The target is an AIR synthase-related protein from Actinomycetes.

Target sequence: EHPDDRVRRAAGPVPGGGGRPGDRVRLTADLGGGWRPGYHGRQWDSTSRRTSAELRQMQGYVAAAQPAAAKDVSMAGIVGTLGMLAEASGCGAVLDVAAVPRPAAATMGDWLTCFPGFAMLTTGPQAEAPAGPADTAVCGELVAGAGVRLRWPDGEITTALAGGVTGMGAAA

Starting minibinder sequence: DDTEVGLLAMRFLRKNGIDIDDMTDDDYDELNDYIKRVIPDFKDYDEDEFKEVVKEMDSMFDLIR

All structures and changes in binding described here are computational predictions, not experimental observations.

The first candidate carries E56Y and is expected to be a weaker binder than the starting design. In helix 3 of the binder, Glu56 forms a backbone-to-backbone hydrogen bond with target Met108. Tyrosine loses that bond and only grazes target Ala104, Thr107 and Met108, while the backbone bond between binder Asp58 and target Gly109 also disappears. The bulky ring may disturb the pairing of the main chains. The starting design remains the running best.

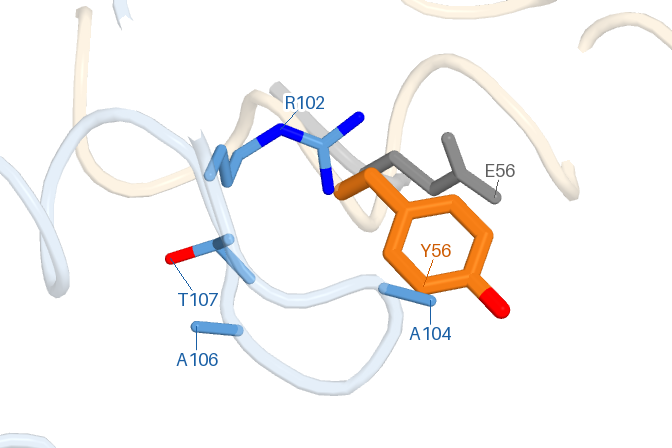
E56Y is shown beside target Arg102, Ala104, Ala106 and Thr107, with the old side chain in gray, the new one in orange and target residues in blue. Dashes in these pictures mark polar contacts in a single prediction; the discussion ignores those that don't recur across predictions.

The swap R11K, in helix 1, gives a better predicted binder. Binder Arg11 lies against target Trp152 and Glu156 and forms a salt bridge with target Asp154. Lysine preserves these contacts and adds a salt bridge to Glu156, which now pairs with binder Lys15 as well. Because the charge is unchanged, the benefit probably comes from how the smaller cationic group fits between the target's acidic side chains. R11K is carried forward.

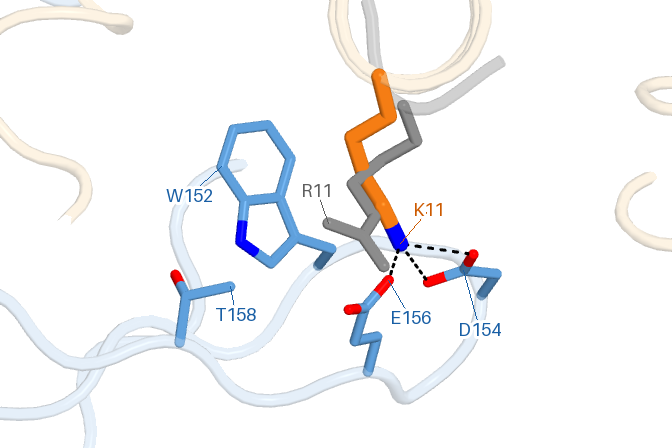
R11K is shown with target Trp152, Asp154, Glu156 and Thr158.

With M57Q, the candidate is a poorer predicted binder than the running best. Binder Met57, in helix 3, rests against target Met108, whereas the more polar glutamine hardly reaches it. Binder Glu56 also loses its salt bridge to target Arg102 and its backbone bond to Met108, and binder Lys15 parts from target Glu156. In this setting, the nonpolar contact between the methionines may help to steady the surrounding interface. The swap is set aside.

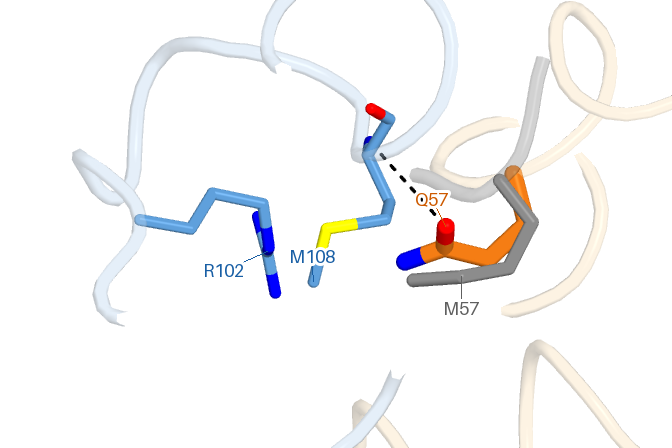
M57Q is shown next to target Arg102 and Met108.

Combining T3D and L63F yields a candidate that is expected to be a stronger binder. In helix 1, binder Thr3 contacts target Ala98 and hydrogen-bonds to target Arg102; aspartate replaces these interactions with a salt bridge to the arginine. In the binder's C-terminal loop, Leu63 lies against target Val79, Leu112 and Thr113. Phenylalanine instead settles against target Leu150 and Ala160, with a backbone hydrogen bond to target Thr158. Nearby, binder Ser59 exchanges its earlier bond to target Asp110 for bonds to target Thr107 and the backbone of Gly109 and Asp110. Charge pairing and aromatic packing could both help, but their contributions cannot be separated here. Both swaps enter the running best.

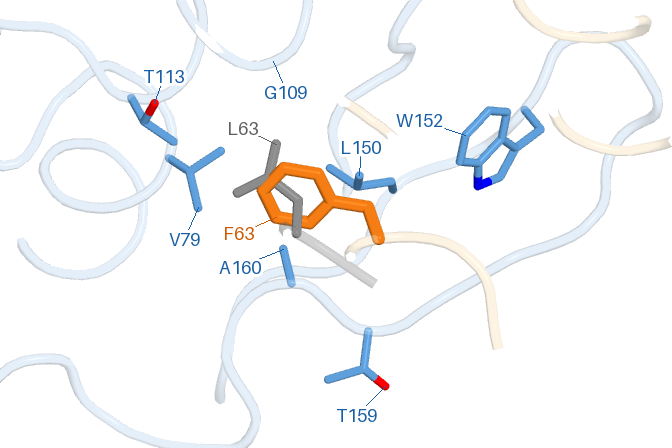
L63F is shown among target residues including Val79, Thr113, Leu150, Trp152 and Ala160.

At the binder's C-terminus, R65D produces a better predicted binder. Arg65 makes only glancing contact with target Glu156 and Thr158, while aspartate sits against Thr158. Binder Glu56 also comes to rest against target Arg102. A shorter side chain may be easier to accommodate beside this target strand; simple charge attraction is an unlikely explanation, since Glu156 is itself acidic. Asp65 is retained.

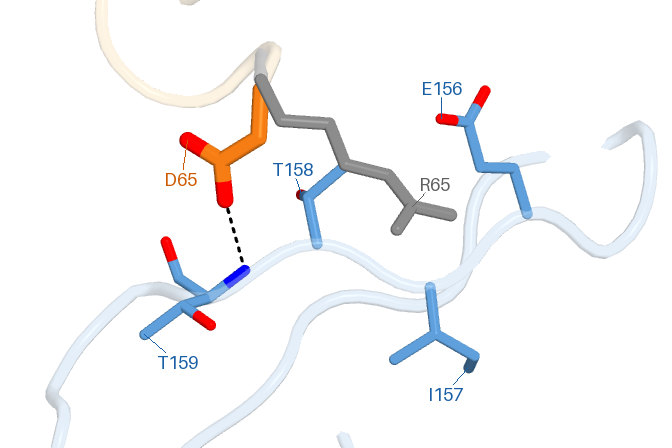
R65D is shown alongside target Glu156, Ile157, Thr158 and Thr159.

The F63A candidate is expected to be a much weaker binder. Binder Phe63 contacts target Leu150 and Ala160 and bonds through its backbone to target Thr158. With alanine, the binder cannot be placed reliably on the target, so no new contacts can be assigned. A methyl group covers far less nonpolar surface than a phenyl ring, which suggests that the ring anchors the C-terminal loop. The running best keeps Phe63.

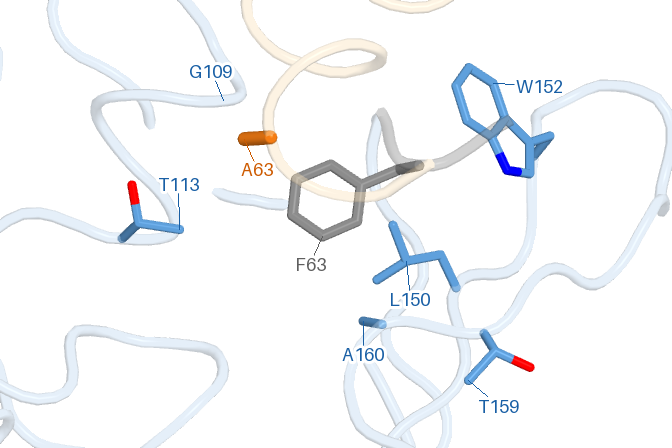
F63A is overlaid on the earlier design's pose, with target residues including Leu150, Trp152 and Ala160.

Introducing L8Y in helix 1 makes a far poorer predicted binder. Binder Leu8 fits against Pro153 and Asp154 in a target loop, but the tyrosine variant has no dependable predicted arrangement on the target. Its longer, rigid side chain may not fit against that loop, although there are no new contacts to confirm this. Leu8 stays.

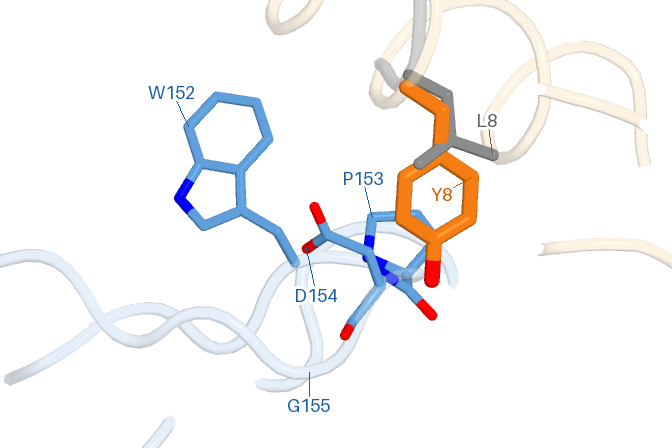
L8Y is superimposed on the earlier design's pose beside target Trp152, Pro153, Asp154 and Gly155.

The candidate bearing M57I is expected to be a much weaker binder than the running best. Where binder Met57 lies against target Met108, isoleucine only brushes Met108 and target Arg102, and binder Glu56 no longer rests against that arginine. Hydrophobicity alone therefore seems insufficient. Branching close to the backbone may suit this helical position poorly, though the contact changes do not fully explain so large an effect. The swap is dropped.

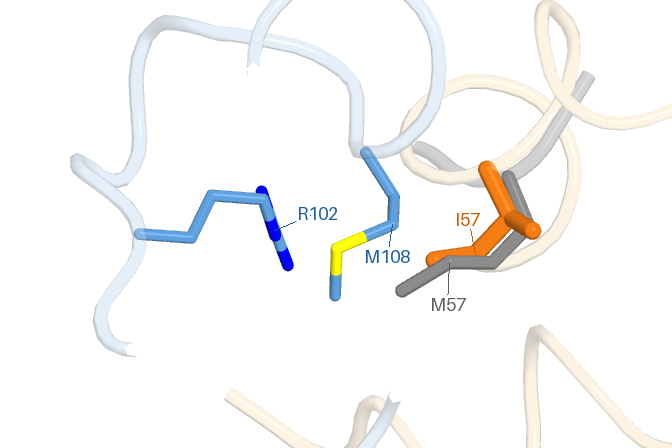
M57I is shown with target Arg102 and Met108.

D65N leaves predicted binding about the same. Binder Asp65 touches target Thr158, whereas asparagine has no persistent partner on the target. Neither that contact nor the negative charge appears essential, so the earlier gain from R65D may owe more to removing arginine than to adding aspartate. The running best retains Asp65.

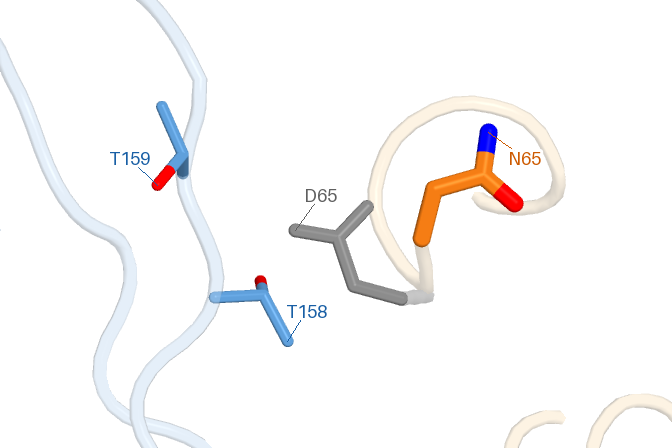
D65N is shown near target Thr158 and Thr159.

With E56Q, the design is expected to be a stronger binder. Like Glu56, binder Gln56 lies against target Arg102 and maintains the backbone bond to target Met108, but a neutral hydrogen bond to the arginine replaces the salt bridge. The contacts alone do not explain the gain. One possibility is that, with binder Asp3 already paired to Arg102, another carboxylate adds little attraction for the cost of shedding its water. Gln56 joins the running best.

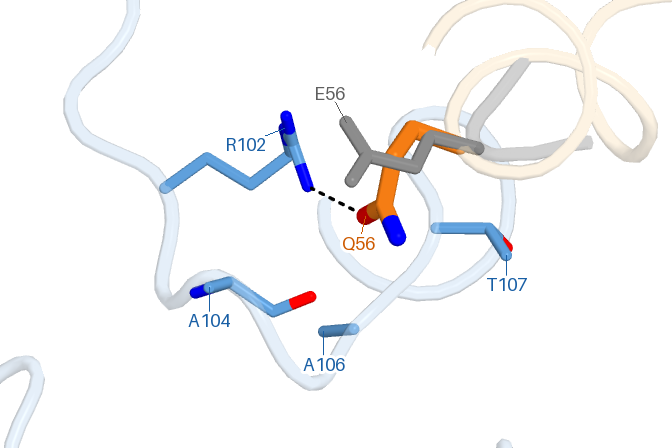
E56Q is shown beside target Arg102, Ala104, Ala106 and Thr107.

The loop swap S59G gives a comparable predicted binder. Binder Ser59 hydrogen-bonds to target Thr107 and to the backbone of target Gly109 and Asp110, while glycine retains only a faint contact with Gly109. However, neighboring binder Asp58 now lies against Thr107 and bonds through its own backbone to Thr107 and the Gly109 backbone. These new interactions plausibly offset the loss of the serine hydroxyl. The running best is unchanged.

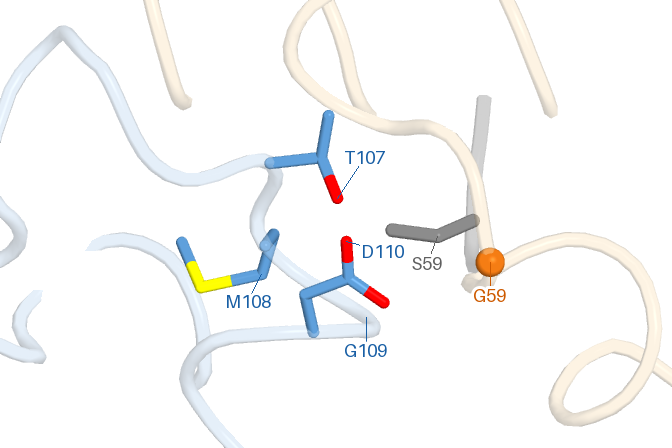
S59G is shown with target Thr107, Met108, Gly109 and Asp110.

A candidate combining D1E, D3N, F63Y and D65E is a far poorer predicted binder. Before the swaps, binder Asp1 grazes target Ala98, Asp3 pairs with target Arg102, Phe63 contacts target Thr113, Leu150 and Ala160, and both Phe63 and Asp65 engage target Thr158. Afterward, the binder sits differently and none of the replacements holds a stable target contact. Binder Ser59 also loses its hold on target Thr107 and Gly109. Removing the charge at position 3 or bringing a hydroxyl to the nonpolar site at position 63 could be responsible, but no swap is tested separately. None is kept.

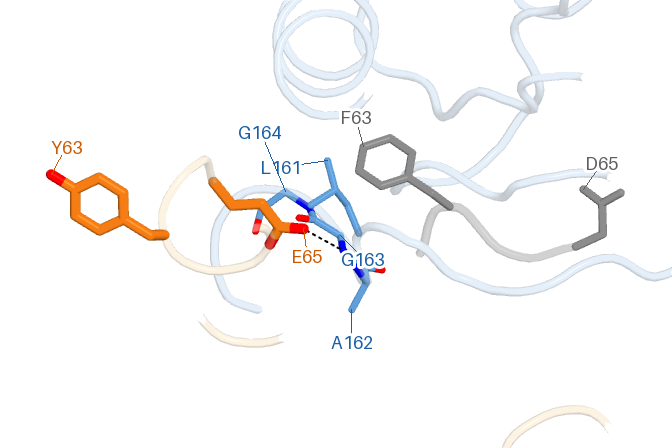
F63Y and D65E are shown with the old binder overlaid on the new pose, near target Leu161, Ala162, Gly163 and Gly164.

Together, R14K, F50I, M57Q and S59G give a better predicted binder. Binder positions 14, in helix 1, and 50, in helix 3, make no lasting target contact before or after the change. Gln57 gives up methionine's packing against target Met108 and only skims that residue and target Arg102, while Gly59 loses serine's hydrogen bonds. Meanwhile, binder Asp3 gains contact with target Ala98, and binder Asp58 gains packing and a backbone hydrogen bond with target Thr107. M57Q alone is unfavorable in an earlier design and S59G alone is neutral, so the outcome appears to depend on context, perhaps through changes within the binder's own fold. No single swap can be credited, and all four are carried forward.

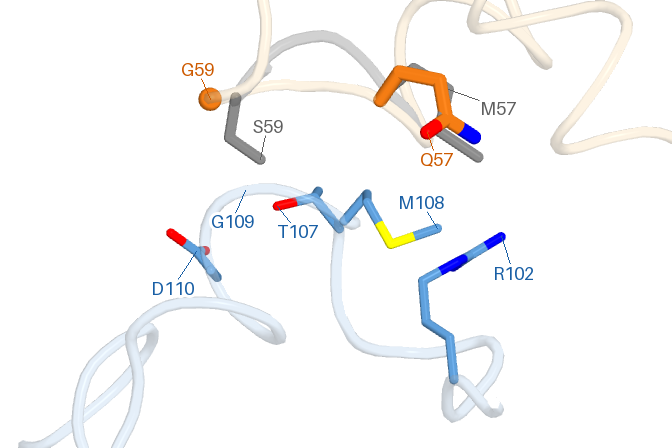
S59G and M57Q are shown with target Arg102, Thr107, Met108, Gly109 and Asp110.

The candidate with Q56S and I64F is expected to be a weaker binder. Binder Ser56 keeps the backbone bond to target Met108 but lacks glutamine's hydrogen bond to target Arg102. In the C-terminal loop, binder Phe64 lies against target Trp152, as isoleucine does. Binder Met10 gains contact with Trp152, and binder Asp65 is no longer close to the like charge of target Glu156, yet these seemingly helpful changes do not prevent the decline. The contacts leave it unclear which swap is responsible, and both are discarded.

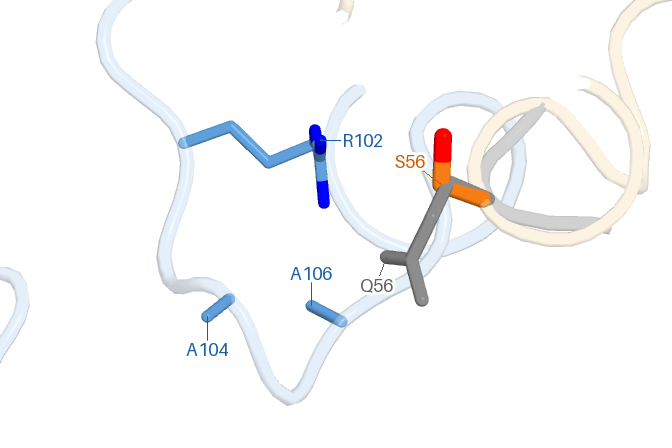
Q56S is shown beside target Arg102, Ala104 and Ala106.

Q56I is expected to bind about as well as the running best. Isoleucine cannot make glutamine's side-chain hydrogen bond to target Arg102, but the backbone bond to target Met108 persists. The side-chain bond thus seems dispensable, and its loss alone is unlikely to explain the preceding candidate. Gln56 remains in place.

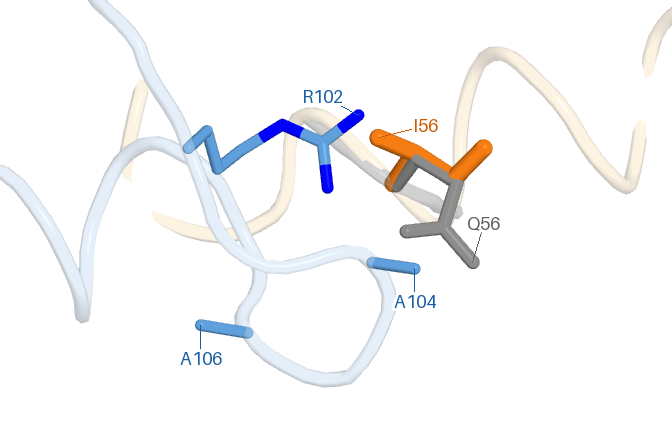
Q56I is shown near target Arg102, Ala104 and Ala106.

Lengthening a loop side chain with D58E makes no appreciable difference to predicted binding. Binder Asp58 and Glu58 both rest against target Thr107 and use their backbone to bond with Thr107 and the main chain of target Gly109. These bonds do not involve the carboxylate, which probably explains why the extra methylene is tolerated. The swap is not adopted.

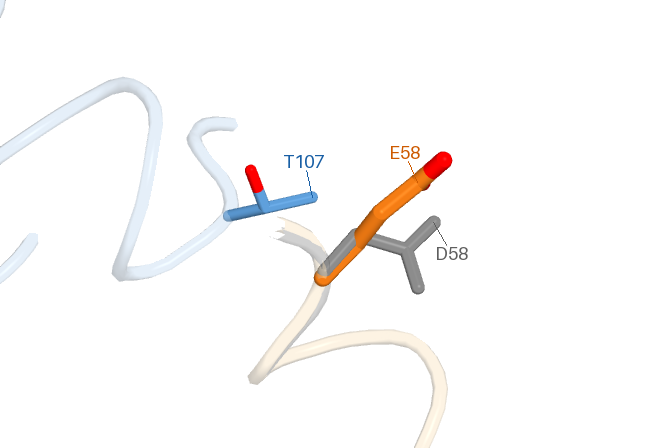
D58E is shown with target Thr107.

The best design overall is the candidate that adds R14K, F50I, M57Q and S59G to the previously retained R11K, T3D, L63F, R65D and E56Q. It is expected to be a much stronger binder than the starting design, and its interface is predicted with confidence.

Final sequence: DDDEVGLLAMKFLKKNGIDIDDMTDDDYDELNDYIKRVIPDFKDYDEDEIKEVVKQQDGMFDFID

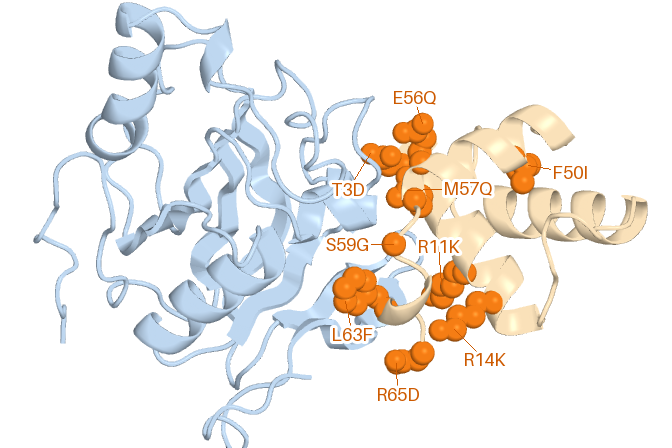
The whole final complex is shown with the target in pale blue, the binder in pale orange and the side chains that differ from the start as orange spheres.

Against this target, the predictions favor nonpolar packing around target Trp152, bordered by complementary charges. In helix 1, binder Leu7 covers target Val97, Ala98, Trp152 and Pro153, and binder Leu8 fits against target Pro153 and Asp154. Lysine is preferred to arginine at binder position 11, where it pairs with target Asp154 and Glu156. Binder Lys15 also engages Glu156, while binder Tyr34 and Val38 meet Asp154 from helix 2. Binder Asp3 supplies an acidic partner for target Arg102, although its benefit is not isolated.

Toward the binder's C-terminus, the favored arrangement places Met60 among target Val97, Met108, Leu112 and Trp152, Ile64 against target Trp152, and a phenylalanine at position 63 against target Leu150 and Ala160. Binder positions 56 and 58 hold target Thr107, Met108 and Gly109 largely through the backbone, with neutral glutamine or isoleucine suiting 56 and either acidic residue suiting 58. Serine or glycine serves at 59, and aspartate or asparagine at 65. Glutamine at 57 is supported only in combination with the accompanying swaps. The predictions disfavor tyrosine at binder positions 8 and 56, isoleucine at 57, and trimming the ring at 63 to alanine.